Researcher: The target is an Hsp20/alpha crystallin family protein from Halobacteria: MQTPHQLRSAADEQEDVTITQREHEGETEVIVDFGPGVEASIDTVGDTAIVVAGDHQLEFEVPEGATEVTTNDGMLIIRG

The starting antibody Fv, numbered sequentially along each chain, is: VH: QVQLVQSGAEVKKPGSSVKVSCKASGGSLSSSALSWVRQAPGQGLEYLGWISYVYGTAKYNEKFKGRVTITADKSTSTAYMELSSLRSEDTAVYYCAREDTGGRLDDIKQYWGQGTMVTVSS VL: DVVMTQSPLSLPVTLGQPASISCRSSQSSLNSNSNRSMYWFQQRPGQSPRRLIYKGSNRDSGVPDRFSGSGSGTDFTLKISRVEAEDVGVYYCMQDLNGSFTFGQGTKLEIK

In silico complex, binder last:
């Protein structure tokens, strides 16, 4: 499972956005932290996802192999 | 548990506009977009577009570009589809539909409204 | 514009026998496994449409396991392993290409 380039570009362009990727028992977990004081919200339709957190709005393609896309506080979490 | 309830049937003249509402109850707006689909009498399904509730961003089928507007009011859990410059071939049943993922991409539920008949006649 | 072509358009089937519906996309997604782009819907007489299969092969909740989706590239298939009376209706494929959705023209399944 590959991190969507739109999310990677956001992290590269903005110091308050960080991406952490972890592997556990063959599952990849991608966490996008949009910084303190924000809540993340997400919508999906088909393979298109839209995340909003504070001033950030990002549209991305759900990665192939992803089984879960959720938010928790100011974080977007993709597992697969 | 999620129910999508649409506004009632409408009869319209060519050149006018119609706005169909779709109210969600029994569920959250936070995890899926809402789609609009139509079906002319005796014909197949045709996709119009969708809207994201978290930002209000809509995408449209290019065939309807410039004639269709999809909006949402998150406070009332209601989406709207407005079609302008109506023609007789726009006579159809208009459906809203949405998904409920709960975050899981391998367990997606889908819900459809009851449909709204729009008749365009002189 | 993407065109989704279904075949057959009319499908009479004997109860208990298998059925197969094909869908071909006019747009070649040469660089992706387009299996996940494909969706299948059922519309029973007088009812709203119902999704059967999403993202290529995942069955919606409550859809019997006799329904299966398969395919790759531009060619996709819905199979019903044993047709039952409640399966009468019209079946549609739909493709999602980057948030743009296109339905096929439909296949009417009837019990003969």
């Amino acid at each position: 499972m590959q991190t969507p380039h739109q999310l990677r570009s956001a992290a590269d362009e903005q110091e308050d956005v960080t991406i952490t990727q972890r592997e556990h028992e063959g599952e990849t977990e991608v966490i996008v932290d949009f910084g303190p004081g924000v809540e993340a919200s997400i919508d999906t339709v088909g393979d298109t996802a839209i995340v909003v957190a504070g001033d950030h709005q990002l549209e991305f393609e759900v990665p192939e192999g992803a089984t879960e896309v959720t938010t928790n506080d100011g974080m977007l979490i993709i597992r697969g | 548990q999620v129910q999508l309830v649409q506004s009632g049937a409408e009869v319209k003249k060519p050149g006018s506009s119609v706005k169909v509402s779709c109210k969600a109850s029994g569920g959250s707006l936070s995890s899926s977009a809402l789609s609009w689909v139509r079906q002319a009498p005796g014909q197949g399904l045709e996709y119009l577009g969708w809207i994201s509730y978290v930002y209000g961003t809509a995408k449209y089928n290019e065939k309807f570009k410039g004639r269709v507007t999809i909006t949402a009011d998150k406070s009332t859990s209601t989406a709207y589809m407005e079609l302008s410059s109506l023609r007789s071939e726009d006579t159809a049943v208009y459906y809203c539909a949405r998904e409920d993922t709960g975050g899981r991409l391998d367990d997606i539920k889908q819900y459809w409204g009851q449909g709204t008949m729009v008749t365009v006649s002189s | 514009d993407v065109v989704m072509t279904q075949s057959p358009l009319s499908l009479p089937v004997t109860l208990g026998q298998p059925a197969s519906i094909s869908c071909r996309s006019s747009q070649s997604s040469l660089n992706s496994n387009s299996n996940r782009s494909m969706y299948w819907f059922q519309q029973r007489p007088g009812q709203s449409p119902r999704r059967l299969i999403y993202k290529g092969s995942n069955r919606d909740s409550g859809v019997p396991d006799r329904f299966s989706g398969s395919g790759s590239g531009t060619d996709f298939t819905l199979k019903i392993s044993r047709v039952e009376a409640e399966d009468v209706g019209v079946y549609y494929c739909m493709q999602d290409l980057n948030g743009s959705f296109t339905f096929g023209q439909g296949t009417k399944l009837e019990i003969k």

Modeller: All structures and binding effects here are predictions, with no measurements behind them.

Researcher: What does heavy-chain Tyr55→Lys do?

Modeller: Computed binding goes down sharply. Tyrosine rests against target Val52 and Gln57 and hydrogen-bonds to the latter. The lysine variant cannot be placed reliably, so its contacts are unknown.

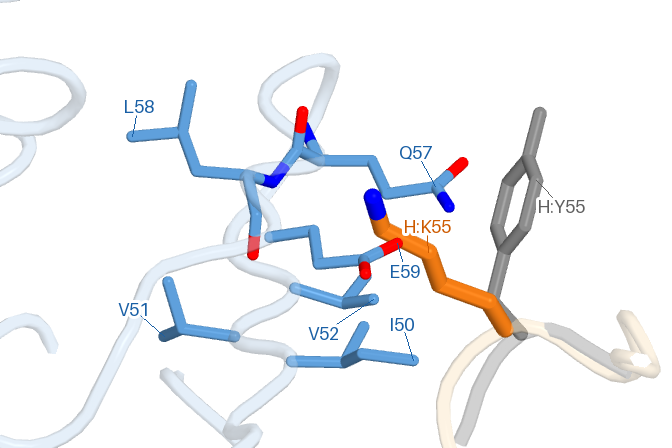
Heavy-chain Tyr55→Lys is overlaid on the parent pose, old side chain gray and new orange, with target residues including Val52 and Gln57 blue. Dashes in these pictures mark polar contacts in a single prediction; the text counts only contacts that most of the models share.

Researcher: And heavy-chain Tyr53→Leu + Arg104→Gly?

Modeller: The pair is computed to be strongly unfavorable. In the parent, Tyr53's backbone bonds to target Asp43, while Arg104 grazes target Thr67. The variant has no dependable structure, and neither edit can be singled out.

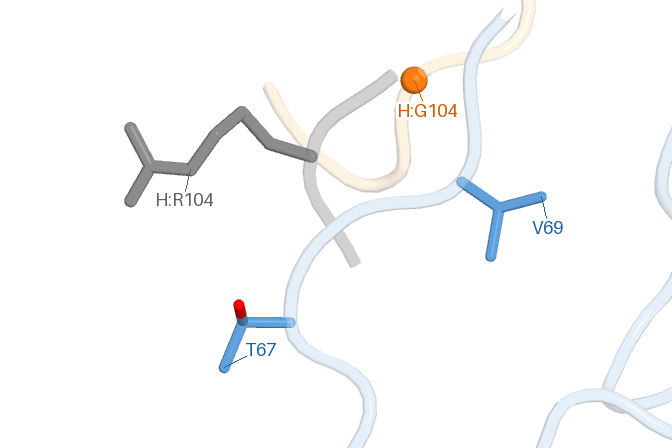
Heavy-chain Arg104→Gly is shown with target Thr67 and Val69.

Researcher: How about heavy-chain Tyr55→Thr?

Modeller: Computed binding is essentially unchanged. Threonine still touches target Gln57 but loses the hydrogen bond and the contact with target Val52, suggesting that the ring is dispensable.

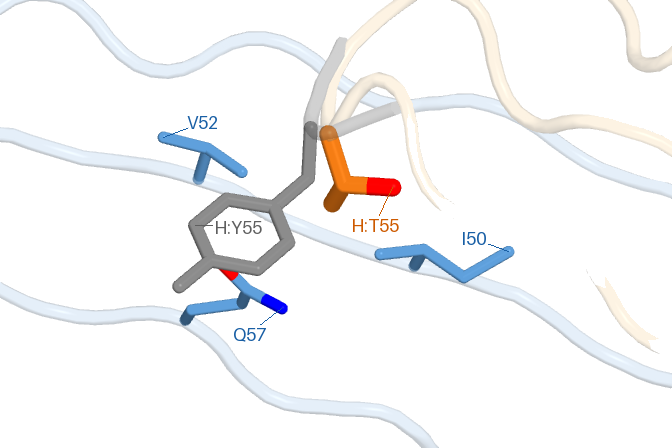
Heavy-chain Tyr55→Thr appears with target Ile50, Val52 and Gln57.

Researcher: What happens with heavy-chain Asp106→Tyr?

Modeller: Computed binding goes up, and this becomes the parent sequence. Aspartate in CDR-H3 hardly reaches target Thr67, whereas tyrosine lies against it. Added packing, or less negative charge near an acidic target, may outweigh light-chain Lys55's lost bonds to target Gly46 and Asp47.

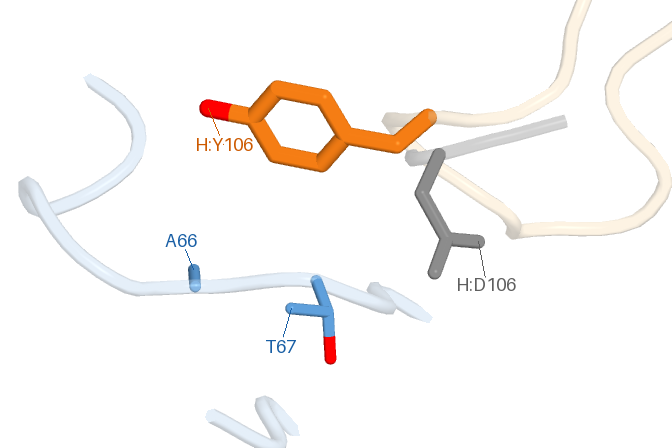
Heavy-chain Asp106→Tyr is drawn with target Ala66 and Thr67.

Researcher: Next, heavy-chain Tyr55→Phe + light-chain Arg36→Lys?

Modeller: Computed binding drops steeply. Phenylalanine keeps the packing but cannot hydrogen-bond to target Gln57. Arg36 forms salt bridges with target Asp47 and Glu61 and bonds to the Val62 backbone; lysine loses these, though light-chain Lys55 regains its bridge. Since threonine is tolerated at heavy-chain 55, the arginine loss is the likelier cause.

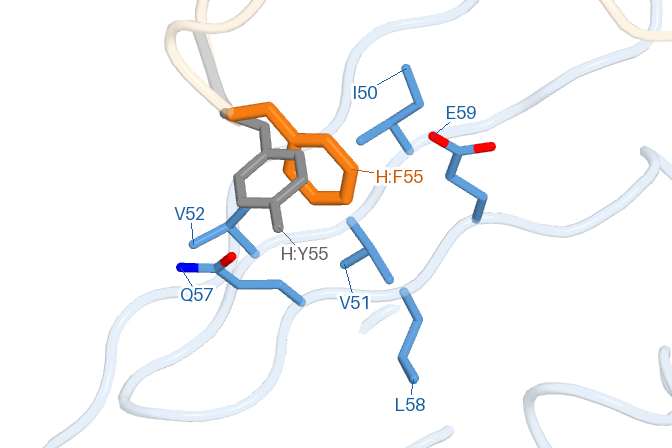
Heavy-chain Tyr55→Phe is shown with target Ile50, Val52 and Gln57.

Researcher: What about heavy-chain Lys59→Arg + light-chain Asn31→Arg?

Modeller: This round is computed to be favorable, and both edits carry forward. Arg59 makes a salt bridge with target Glu59, where the parent's lysine has no lasting contact. In CDR-L1, Asn31 only hydrogen-bonds to target Glu61; Arg31 pairs with target Asp47, Glu61 and Glu64 and bonds to the Val62 backbone, partly taking over from light-chain Arg36. Arginine's broad, positively charged tip plausibly suits these carboxylates, but the edits share the credit.

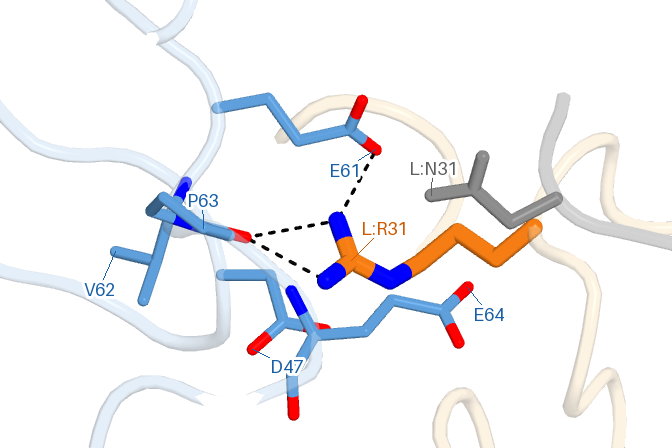
Light-chain Asn31→Arg appears with target Asp47, Glu61 and Glu64.

Researcher: And heavy-chain Gly103→Pro + light-chain Asn33→Phe?

Modeller: Computed binding goes far down. Proline keeps glycine's backbone bond to target Val69 and adds contact with Glu68, while phenylalanine loses asparagine's faint touch on target Glu64. Heavy-chain Ser31 and Ala33 lose their backbone bonds to target Thr44, perhaps reflecting a shifted fit.

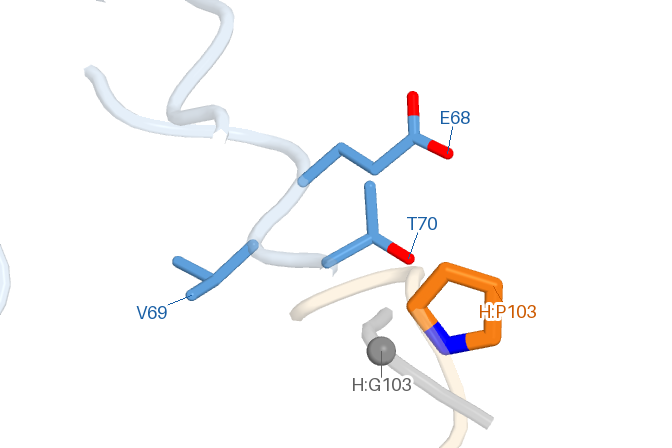
Heavy-chain Gly103→Pro is drawn with target Glu68, Val69 and Thr70.

Researcher: What comes of heavy-chain Tyr55→Ala + light-chain Tyr39→Leu?

Modeller: Computed binding rises, so both join the parent sequence. Alanine still touches target Gln57 but no longer Ile50, and leucine gives up Tyr39's marginal contact with target Gly46. Contacts are only lost, so they do not explain the gain.

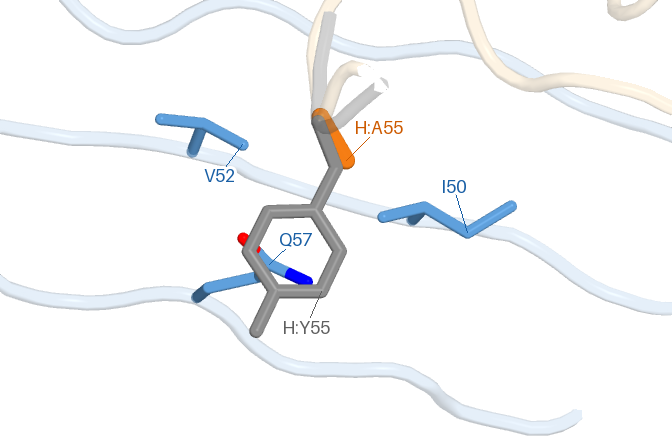
Heavy-chain Tyr55→Ala is shown with target Ile50, Val52 and Gln57.

Researcher: How does heavy-chain Val54→Arg + light-chain Lys55→His fare?

Modeller: It is computed to be unfavorable. Like valine, arginine sits against target Ser41, Ile42 and Asp43. Histidine replaces lysine's salt bridge to target Asp47 with a hydrogen bond, and heavy-chain Ser31 loses its bonds to target Thr44. Either loss could matter.

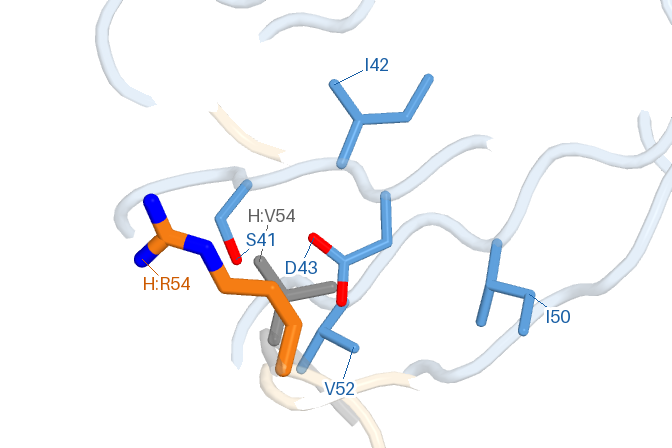
Heavy-chain Val54→Arg appears with target Ser41, Ile42 and Asp43.

Researcher: And heavy-chain Val54→Phe + light-chain Gly99→Thr?

Modeller: Computed binding goes down. Phenylalanine finds no new partners, while threonine trades glycine's backbone bond to target Thr48 for packing against Val45 and Thr48. Other contacts rearrange, so the added bulk may disturb the fit.

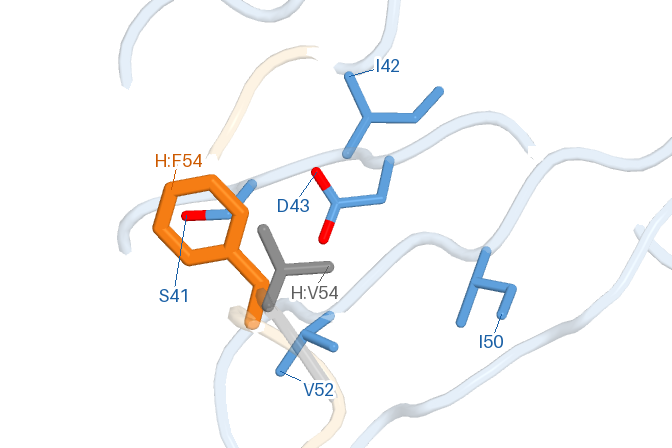
Heavy-chain Val54→Phe is drawn with target Ser41, Ile42 and Asp43.

Researcher: What about heavy-chain Val54→Leu + Leu105→Trp?

Modeller: Together they are computed to be very unfavorable. Leu54 adds contact with target Val52. Trp105 keeps the backbone bond to target Thr67 and gains Thr44 while losing Glu68. Tryptophan may be too large for leucine's site, though the contacts alone do not establish that.

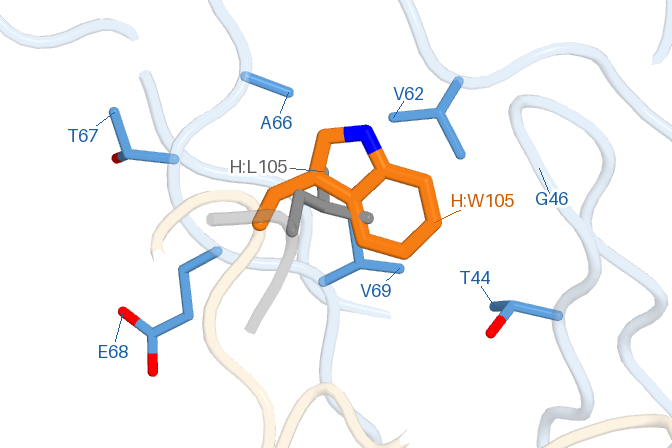
Heavy-chain Leu105→Trp is shown with target Thr44, Val62, Thr67 and Val69.

Researcher: Next, heavy-chain Ser31→Arg + Glu99→Tyr?

Modeller: Computed binding falls. Arg31 adds backbone bonds to target Ile42 and Asp43, while Tyr99 loses glutamate's slight contact with target Thr44. Heavy-chain Leu105 and light-chain Arg31 both let go of target Val62, which may offset the new bonds.

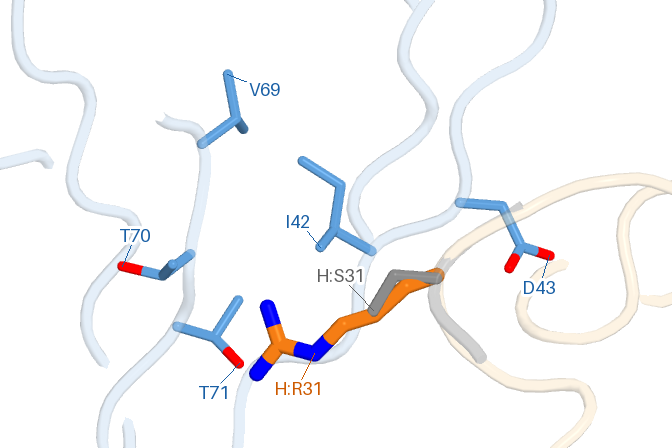
Heavy-chain Ser31→Arg appears with target Ile42, Asp43 and Val69.

Researcher: What does heavy-chain Tyr106→Asp + light-chain Arg31→His do?

Modeller: That combination is computed to be unfavorable. Aspartate gives up the packing against target Thr67. Histidine still touches target Glu61 but lacks arginine's salt bridges to Asp47 and Glu61, as expected of a shorter, mostly neutral side chain. Both edits probably contribute.

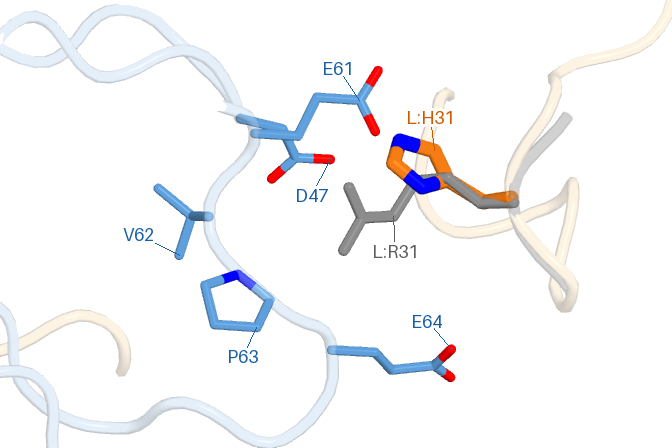
Light-chain Arg31→His is drawn with target Asp47, Glu61 and Val62.

Researcher: And heavy-chain Leu105→Trp + light-chain Arg31→Phe?

Modeller: Computed binding goes down by a wide margin. Tryptophan again swaps target Glu68 for Thr44, and phenylalanine holds none of arginine's contacts. Heavy-chain Ser31 also loses its bonds to target Thr44. Crowding and lost charge pairing may act together.

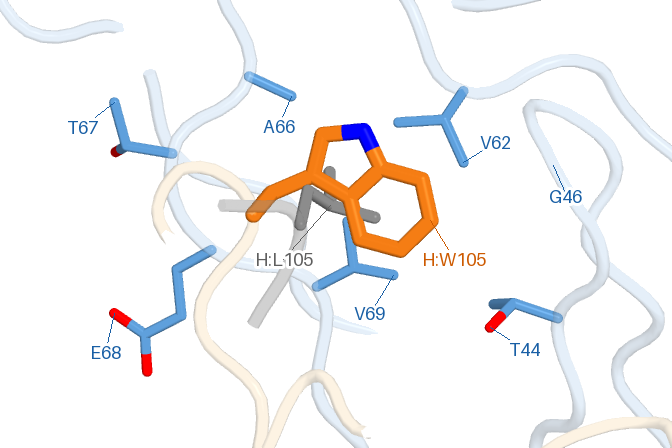
Heavy-chain Leu105→Trp appears with target Thr44, Val62 and Glu68.

Researcher: How about heavy-chain Val54→Ile + Gln110→Ala?

Modeller: Computed binding declines. Isoleucine keeps valine's contacts and adds target Val52, while neither residue at 110 steadily engages the target. Light-chain Arg31 loses its packing against target Glu61, but the contacts give no clear explanation.

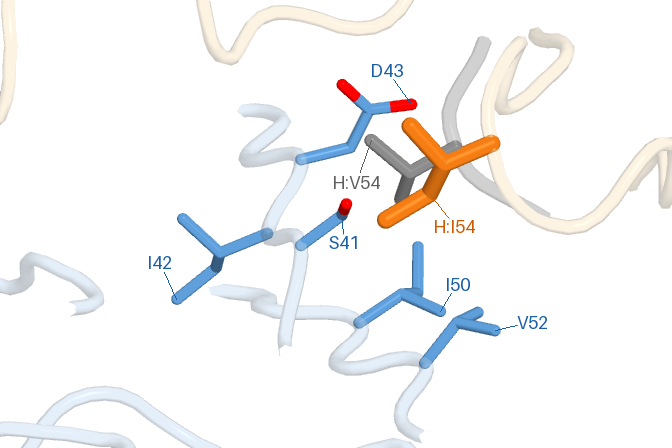
Heavy-chain Val54→Ile is shown with target Ser41, Asp43 and Val52.

Researcher: Which design ranks best overall?

Modeller: It carries heavy-chain Tyr55→Ala + Lys59→Arg + Asp106→Tyr and light-chain Asn31→Arg + Tyr39→Leu. Its computed binding is far above the start's, with a confidently predicted interface. Its sequence is: VH: QVQLVQSGAEVKKPGSSVKVSCKASGGSLSSSALSWVRQAPGQGLEYLGWISYVAGTARYNEKFKGRVTITADKSTSTAYMELSSLRSEDTAVYYCAREDTGGRLYDIKQYWGQGTMVTVSS VL: DVVMTQSPLSLPVTLGQPASISCRSSQSSLRSNSNRSMLWFQQRPGQSPRRLIYKGSNRDSGVPDRFSGSGSGTDFTLKISRVEAEDVGVYYCMQDLNGSFTFGQGTKLEIK

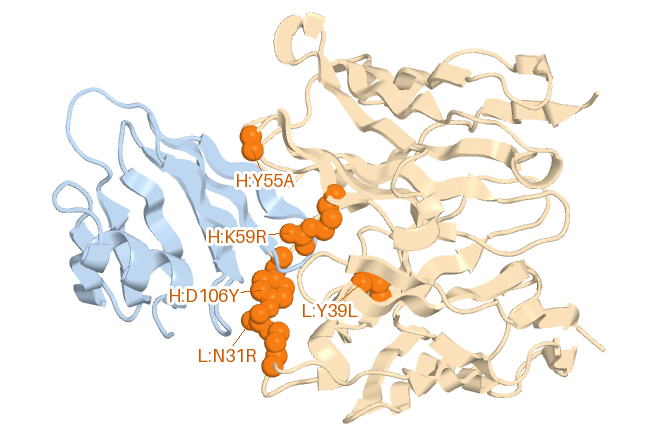
The final complex shows the target in pale blue, the binder in pale orange and side chains changed from the start as orange spheres.

Researcher: What does this target want from a binder?

Modeller: The predictions favor backbone pairing with the target's strands: heavy-chain Ser31 and Ala33 with target Thr44, and heavy-chain Gly103 and Leu105 with target Val69 and Thr67. Heavy-chain residues 52 to 54 hydrogen-bond to target Asp43, and heavy-chain Trp50 covers target Val45 and Ile50.

They also favor positive side chains facing the target's acids: light-chain Arg31, Arg36 and Lys55 around target Asp47 and Glu61, and heavy-chain Arg59 at target Glu59. On the heavy chain, tyrosine is preferred to aspartate at 106, and a small residue suffices at 55.

They disfavor lysine at heavy-chain 55. With less certainty, because the edits come in pairs, they also disfavor replacing the light-chain arginines and, on the heavy chain, enlarging Val54 or placing proline at 103 or tryptophan at 105.